Client: Here is the target, a DUF503 domain-containing protein from Syntrophomonadaceae: MYVVYGKITLFLPYCSSLKEKRKIVLSIVDRVRKRFNVSIAEVDDHELWQRCSLGFAAVTAKHAEIESIIEAVYSSMDRHINQLQILSFHYDITRPSDK

And the starting nanobody: QVQLQESGGGLVQAGGSLRLSCAASGNTSNINLMGWYRQAPGKERELVASILNDRYTLYADSVKGRFTISRDNAKNTVYLQMNSLKPEDTAVYYCAANPQPSSDDYYSDDDPKLYWGQGTQVTVSS

Predicted starting complex, target first:
Amino acid sequence: MYVVYGKITLFLPYCSSLKEKRKIVLSIVDRVRKRFNVSIAEVDDHELWQRCSLGFAAVTAKHAEIESIIEAVYSSMDRHINQLQILSFHYDITRPSDK
Amino acid sequence: QVQLQESGGGLVQAGGSLRLSCAASGNTSNINLMGWYRQAPGKERELVASILNDRYTLYADSVKGRFTISRDNAKNTVYLQMNSLKPEDTAVYYCAANPQPSSDDYYSDDDPKLYWGQGTQVTVSS
């Protein structure tokens, strides 16, 4: 069993309200969830309209699916690429002990 | 500290090609995110292409099918192959990178920042 988890930090230089930010965030989140059963949500910077911190996690039996999950999370931003800078994208993979 | 050095810019006629290079130096261990941004006069800086772990790529719609980002991890160098260039592609092109933190808890990083190169001019004439 594999667990993939990570955190993405975005700068939204043209975002002018929390309502506008939420629209971008929901678009990204919905695109990820459409392809995979991934827990994804804003985990920090909730009151900042120009900053977004997304956390994600997923469980899979297949190591090969991990790469597809990361690709889906990364590509989910493609509709908003004119509206953001990707400040960081960190992730890890772990195998929980089953002793 | 990471230093980024762009090269390969210049003057080219519409329909032509250029290849930009960006070499990273300094504390280059664990650079996982690199990309190209551009800024035309009087316009805002915009993301052109980004690459995560030399594998996962993103492109602005205006360059899809014409530009290709790639990375040589052995040299810590990112490339932008620009084909079918248009006058609208005229801009200063900036390399950007975010090395992974050297700390043991990089998920607690509250203020990640991109490191920027000095930029290289690309001018596309008709």

How does it sit?

Consultant: All structures and binding outcomes here are predicted, not measured. Numbering is sequential along each chain, not by an antibody scheme. CDR2 lies against the target's helix around Tyr74, while CDR1 and CDR3 meet its strand around Leu87 to His90.

Client: In CDR3, Asp111 pairs with target Arg51 and Pro112 rests on target Thr9, Leu87 and Ser88; CDR2's Tyr59 grazes target Ile81. Is p.Tyr59Phe + p.Asp111Gln + p.Pro112Met a gain or a loss?

Consultant: A predicted loss. Neutral Gln111 forfeits the salt bridge and Met112 keeps only target Thr9; either could be responsible.

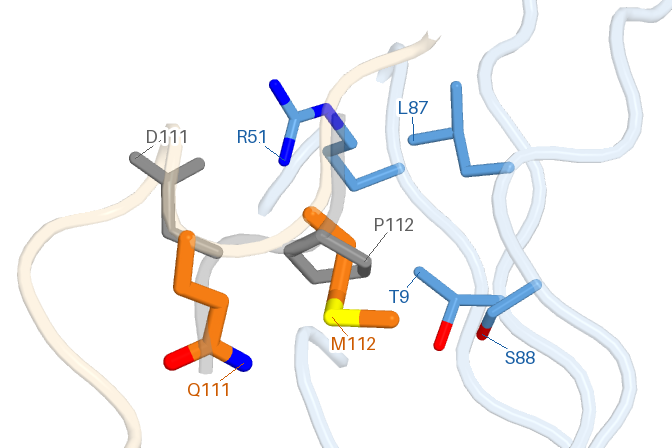
p.Pro112Met and p.Asp111Gln near target Thr9, Arg51 and Leu87, with old side chains gray, new ones orange and target residues blue. Throughout, dashed lines are the polar contacts of just the one model drawn; only those that persist from model to model count as bonds in the text.

Client: Does p.Tyr107Arg + p.Pro112Asp + p.Lys113Tyr outperform the start? Besides Pro112, it replaces Tyr107, lying along target Tyr5 to Lys7, and Lys113, brushing target Leu87.

Consultant: It is predicted to underperform. Asp112 pairs with target Arg51, but Asp111 stops doing so, and Arg107 finds no steady partner.

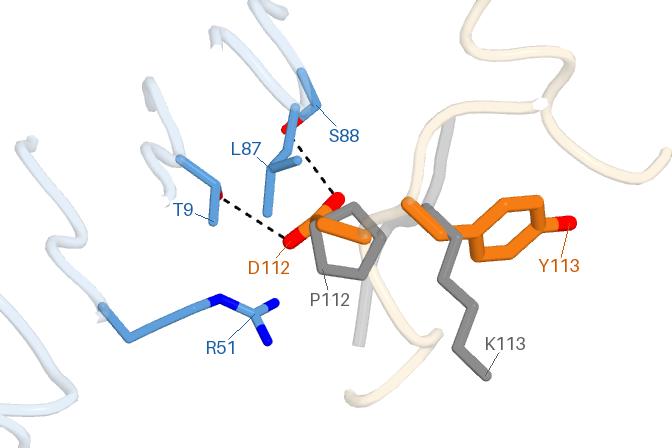
p.Pro112Asp and p.Lys113Tyr near target Thr9, Arg51 and Ser88.

Client: CDR2's Leu52, Tyr56 and Leu58 surround target Tyr74. What does p.Leu52Ile + p.Tyr56Thr + p.Leu58Asn do to predicted affinity?

Consultant: Reduces it sharply in the prediction, leaving no reliable pose. Smaller, more polar side chains probably cover the helix poorly.

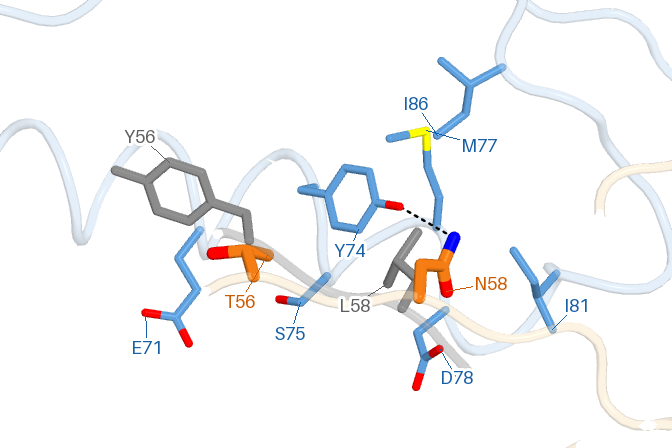
p.Leu58Asn and p.Tyr56Thr near target Glu71, Tyr74 and Ile81.

Client: Would p.Leu58Asn + p.Gln100Asn + p.Pro112Gly be expected to raise or lower binding? The old residues touch target Tyr74, His90 and Leu87, respectively.

Consultant: It is expected to lower it greatly; placement is again uncertain. Asn58 is the shared suspect, though glycine may also loosen CDR3.

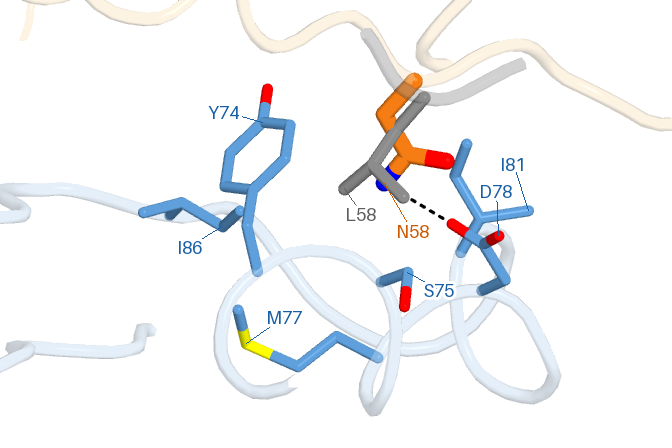
p.Leu58Asn near target Tyr74, Asp78 and Ile81.

Client: Asn98 hydrogen-bonds to target Leu87's backbone, Leu114 lies against that residue, and Tyr107 against target Lys7. What's the effect of p.Asn98Thr + p.Tyr107Leu + p.Leu114Glu?

Consultant: Strongly negative, as modelled. Thr98 keeps the bond, but Leu107 disengages and Glu114 only skims target Ile86 and Leu87, a greasy patch probably unsuited to charge.

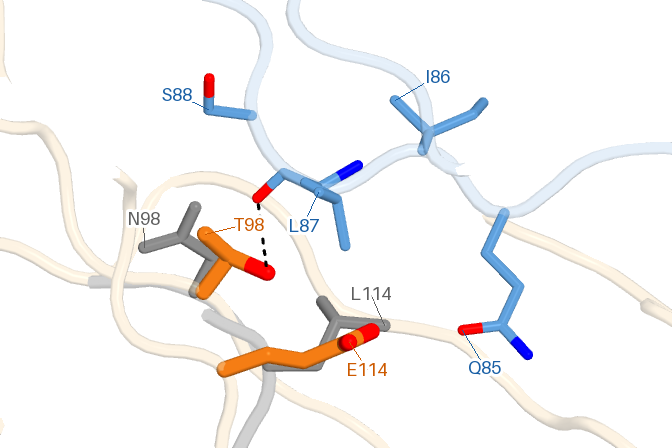
p.Asn98Thr and p.Leu114Glu near target Ile86, Leu87 and Ser88.

Client: Is p.Ile51Val + p.Asn53Leu + p.Tyr56Arg predicted to make the binder less sticky? Ile51's backbone bonds to target Tyr74, Asn53 bonds to target Tyr91, and Tyr56 covers the helix.

Consultant: Far less sticky, by prediction. Without a trustworthy pose, contacts cannot say why.

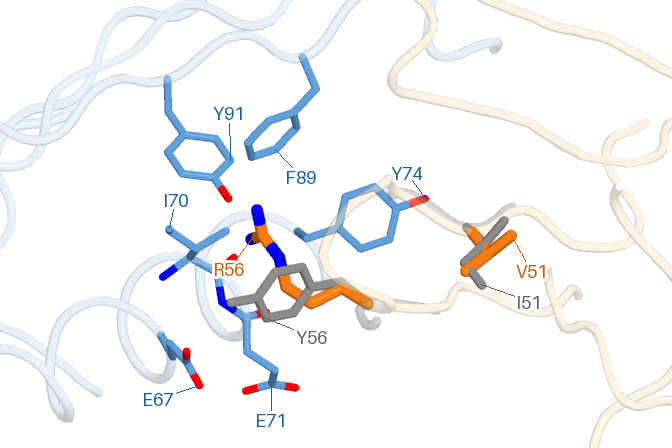
p.Tyr56Arg and p.Ile51Val laid onto the earlier pose, near target Glu67, Ile70 and Tyr74.

Client: CDR1's Leu33 nestles against target Tyr74, Ile86 and Ser88; Tyr59 grazes target Ile81 and Gln100 meets target His90. Gain or loss for p.Leu33Trp + p.Tyr59Met + p.Gln100Leu?

Consultant: A large predicted loss. Trp33 hydrogen-bonds to target Tyr74, but the backbone bonds to it from Ser50 and Ile51 vanish, suggesting crowding.

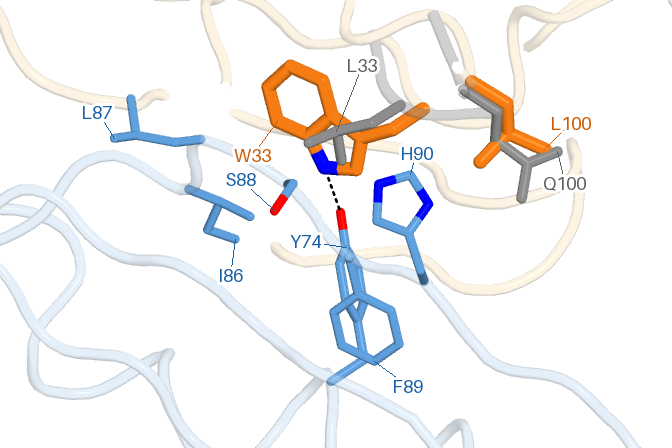
p.Leu33Trp and p.Gln100Leu near target Tyr74, Ile86 and His90.

Client: Does p.Tyr56Leu + p.Tyr106Asp + p.Lys113Glu outperform the start? Tyr56 spans target Glu67 to Tyr74, Tyr106 touches target His90 and Asp92, and Lys113 brushes target Leu87.

Consultant: Yes, it is predicted to, and becomes the working design. Leu56 still covers target Ile70, Glu71 and Tyr74, Asp106 makes no steady contact, and Glu113 pairs with target Arg51. That charge reversal plausibly helps, though no substitution is isolated.

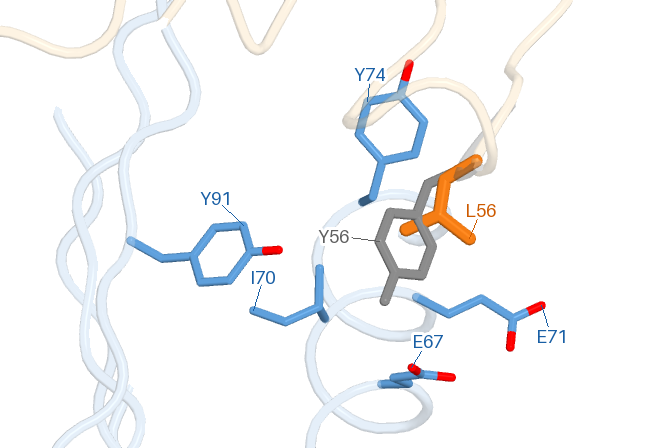
p.Tyr56Leu near target Ile70, Glu71 and Tyr74.

Client: What does p.Leu56Tyr + p.Asn98Thr + p.Glu113Tyr do to modelled affinity? It changes those helix and salt-bridge positions, plus Asn98, now also bonded to target His90.

Consultant: Cuts predicted affinity steeply. Tyr56 matches leucine's contacts, so the lost links to target Arg51 and His90 are likelier causes.

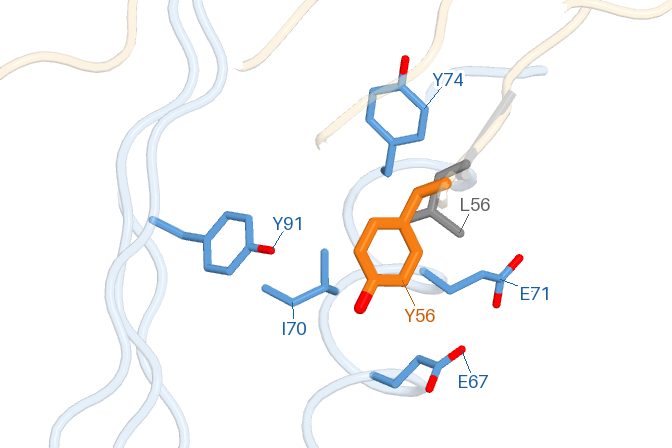
p.Leu56Tyr near target Ile70, Glu71 and Tyr74.

Client: Is p.Asn32Gln + p.Leu58Gly + p.Tyr59Leu predicted to raise or lower binding? Asn32 bonds to target Phe89's backbone, Leu58 covers target Tyr74, Asp78 and Ile81, and Tyr59 skims the last two.

Consultant: Lower it substantially, by prediction. Gln32 trades its bond for contact with target Tyr91, and glycine leaves the helix nearly bare; both probably hurt.

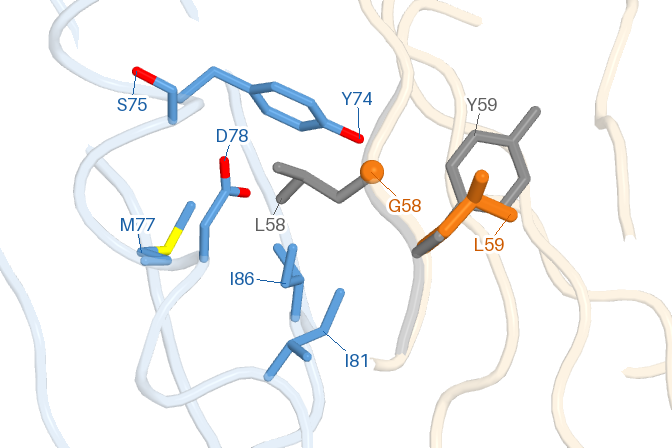
p.Leu58Gly and p.Tyr59Leu near target Tyr74, Asp78 and Ile81.

Client: Arg55 pairs with target Glu67, Leu56 lies on the helix, and Gln100 bonds to target Tyr91's backbone. What's the effect of p.Arg55Lys + p.Leu56Tyr + p.Gln100Asn?

Consultant: Negative, as computed. Lys55 keeps the salt bridge and Tyr56 reaches target Glu67. Shorter Asn100 bonds to target His90 instead, perhaps displacing Asn98, whose bond there disappears.

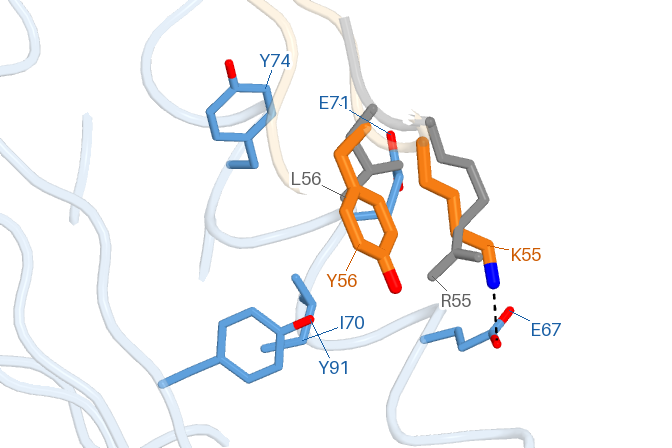
p.Leu56Tyr and p.Arg55Lys near target Glu67, Ile70 and Tyr74.

Client: Is p.Leu52Glu + p.Leu58Gln + p.Tyr59Phe expected to make it less sticky? Both leucines press on target Tyr74, while Tyr59 is peripheral.

Consultant: Much less, the prediction says, with no dependable pose. Polar groups probably suit that hydrophobic surface badly.

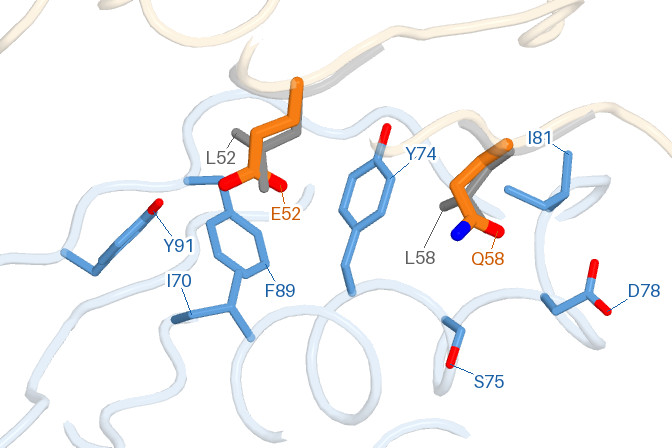
p.Leu58Gln and p.Leu52Glu laid onto the earlier pose, near target Tyr74, Ile81 and Phe89.

Client: Ser50 hydrogen-bonds to target Tyr74, Leu52 touches it and target Phe89, and Pro99's backbone bonds to target His90. Gain or loss for p.Ser50Ala + p.Leu52Phe + p.Pro99Thr?

Consultant: A heavy predicted loss, with placement unresolved. Removing a hydroxyl and adding bulk may spoil the fit around target Tyr74.

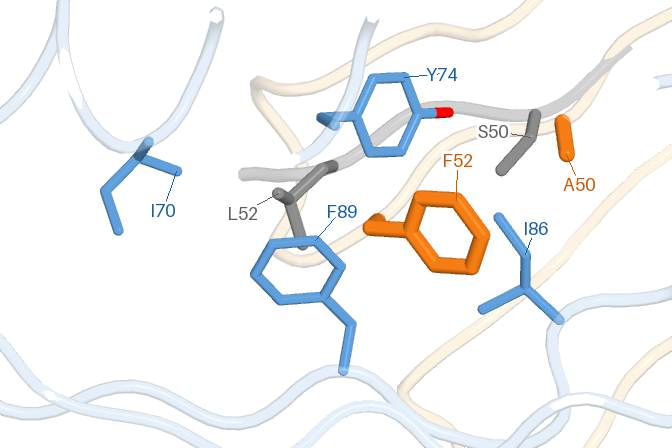
p.Leu52Phe and p.Ser50Ala near target Tyr74 and Phe89.

Client: Does p.Ser50Met + p.Asn98Gln + p.Glu113Phe outperform the working design? The old side chains bond to target Tyr74, Leu87 and Arg51, respectively.

Consultant: It is expected to underperform badly. Met50 keeps only its backbone bond, Gln98 shifts to target Phe89's backbone, and Phe113 swaps the salt bridge for packing. Specific polar pairings seem hard to replace.

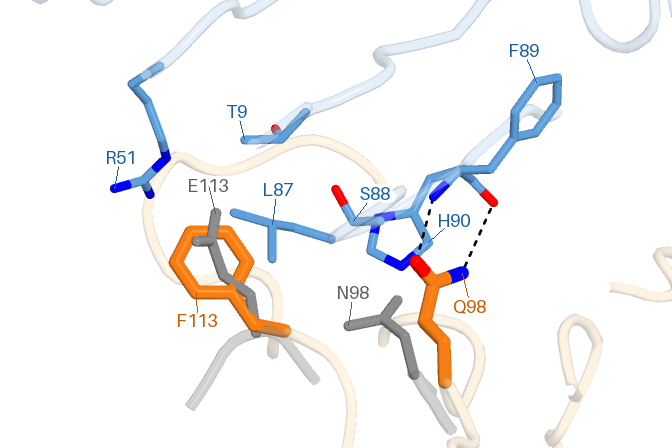
p.Asn98Gln and p.Glu113Phe near target Arg51, Leu87 and Phe89.

Client: What does p.Asn53Gly + p.Arg55Lys + p.Pro112Asp do to computed affinity? Asn53 bonds to target Tyr91, Arg55 pairs with target Glu67, and Pro112 now lacks steady contact.

Consultant: Raises predicted affinity, so all three enter the working design. Gly53 lets go, Lys55 keeps the pairing, and Asp112 pairs with target Lys7 and bonds to target Ser88. Asp112 also featured in a losing round, so its apparent value may depend on its neighbours.

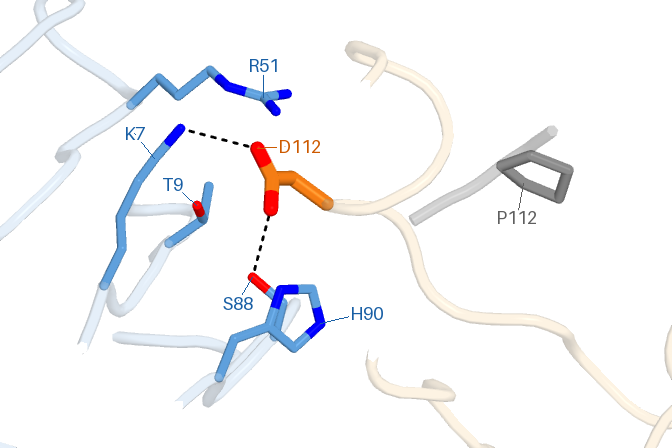
p.Pro112Asp near target Lys7, Thr9 and Ser88, with the old binder laid onto the new pose.

Client: Would p.Leu58Trp + p.Tyr107Phe + p.Asp111Glu be expected to raise or lower binding? Leu58 covers the helix, Tyr107 now bonds to target His90, and Asp111 grazes it.

Consultant: Lower it markedly, as modelled. Trp58 and Phe107 touch more residues, but the bond to target His90 goes, as do framework contacts with target Ile86 and Tyr14. Tryptophan may wedge the framework away.

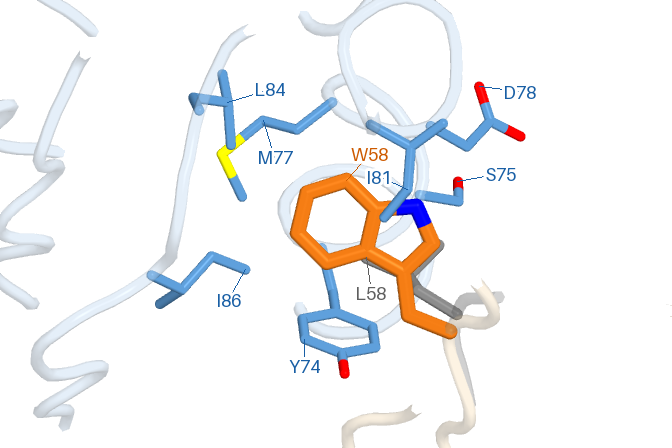
p.Leu58Trp near target Tyr74, Met77, Ile81 and Ile86.

Client: Asn98 bonds to target Leu87 and His90; Pro101 rests on the latter and Asp111 brushes it. What's the effect of p.Asn98Gln + p.Pro101Tyr + p.Asp111Ser?

Consultant: Very negative, as predicted. Gln98 again shifts to target Phe89, Tyr101 disengages, and Pro99 and Gln100 lose their hydrogen bonds, suggesting the loop slips along the strand.

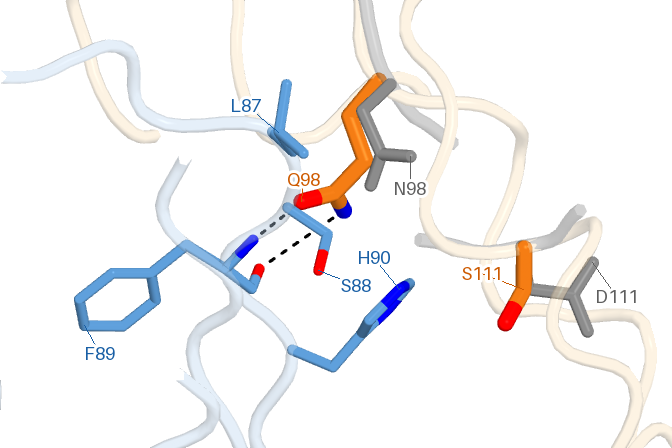
p.Asn98Gln and p.Asp111Ser near target Leu87, Phe89 and His90.

Client: Which design is best overall?

Consultant: The one carrying p.Asn53Gly + p.Arg55Lys + p.Tyr56Leu + p.Tyr106Asp + p.Pro112Asp + p.Lys113Glu, predicted to bind far better than the start, with a confident interface: QVQLQESGGGLVQAGGSLRLSCAASGNTSNINLMGWYRQAPGKERELVASILGDKLTLYADSVKGRFTISRDNAKNTVYLQMNSLKPEDTAVYYCAANPQPSSDDDYSDDDDELYWGQGTQVTVSS

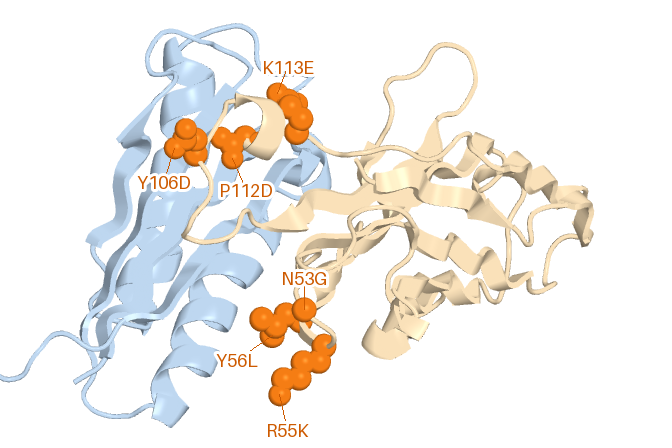
The final complex, target pale blue and binder pale orange, with changed side chains as orange spheres.

Client: What does this target want?

Consultant: The predictions favor leucines at binder positions 33, 52, 56 and 58 over the hydrophobic surface around target Tyr74 and Ile86, with Ser50 bonding to that tyrosine. Along the strand, they favor Asn32, Asn98 and Gln100 for hydrogen bonds to the target backbone, and Leu114 against target Leu87. Complementary charges complete the interface: Lys55 for target Glu67, Asp112 for target Lys7, and Glu113 for target Arg51.

They disfavor polar, tiny or bulky replacements at binder positions 52 and 58, tryptophan at 33, and replacing Ser50 or Asn98. Since substitutions always come in groups, each preference remains an inference.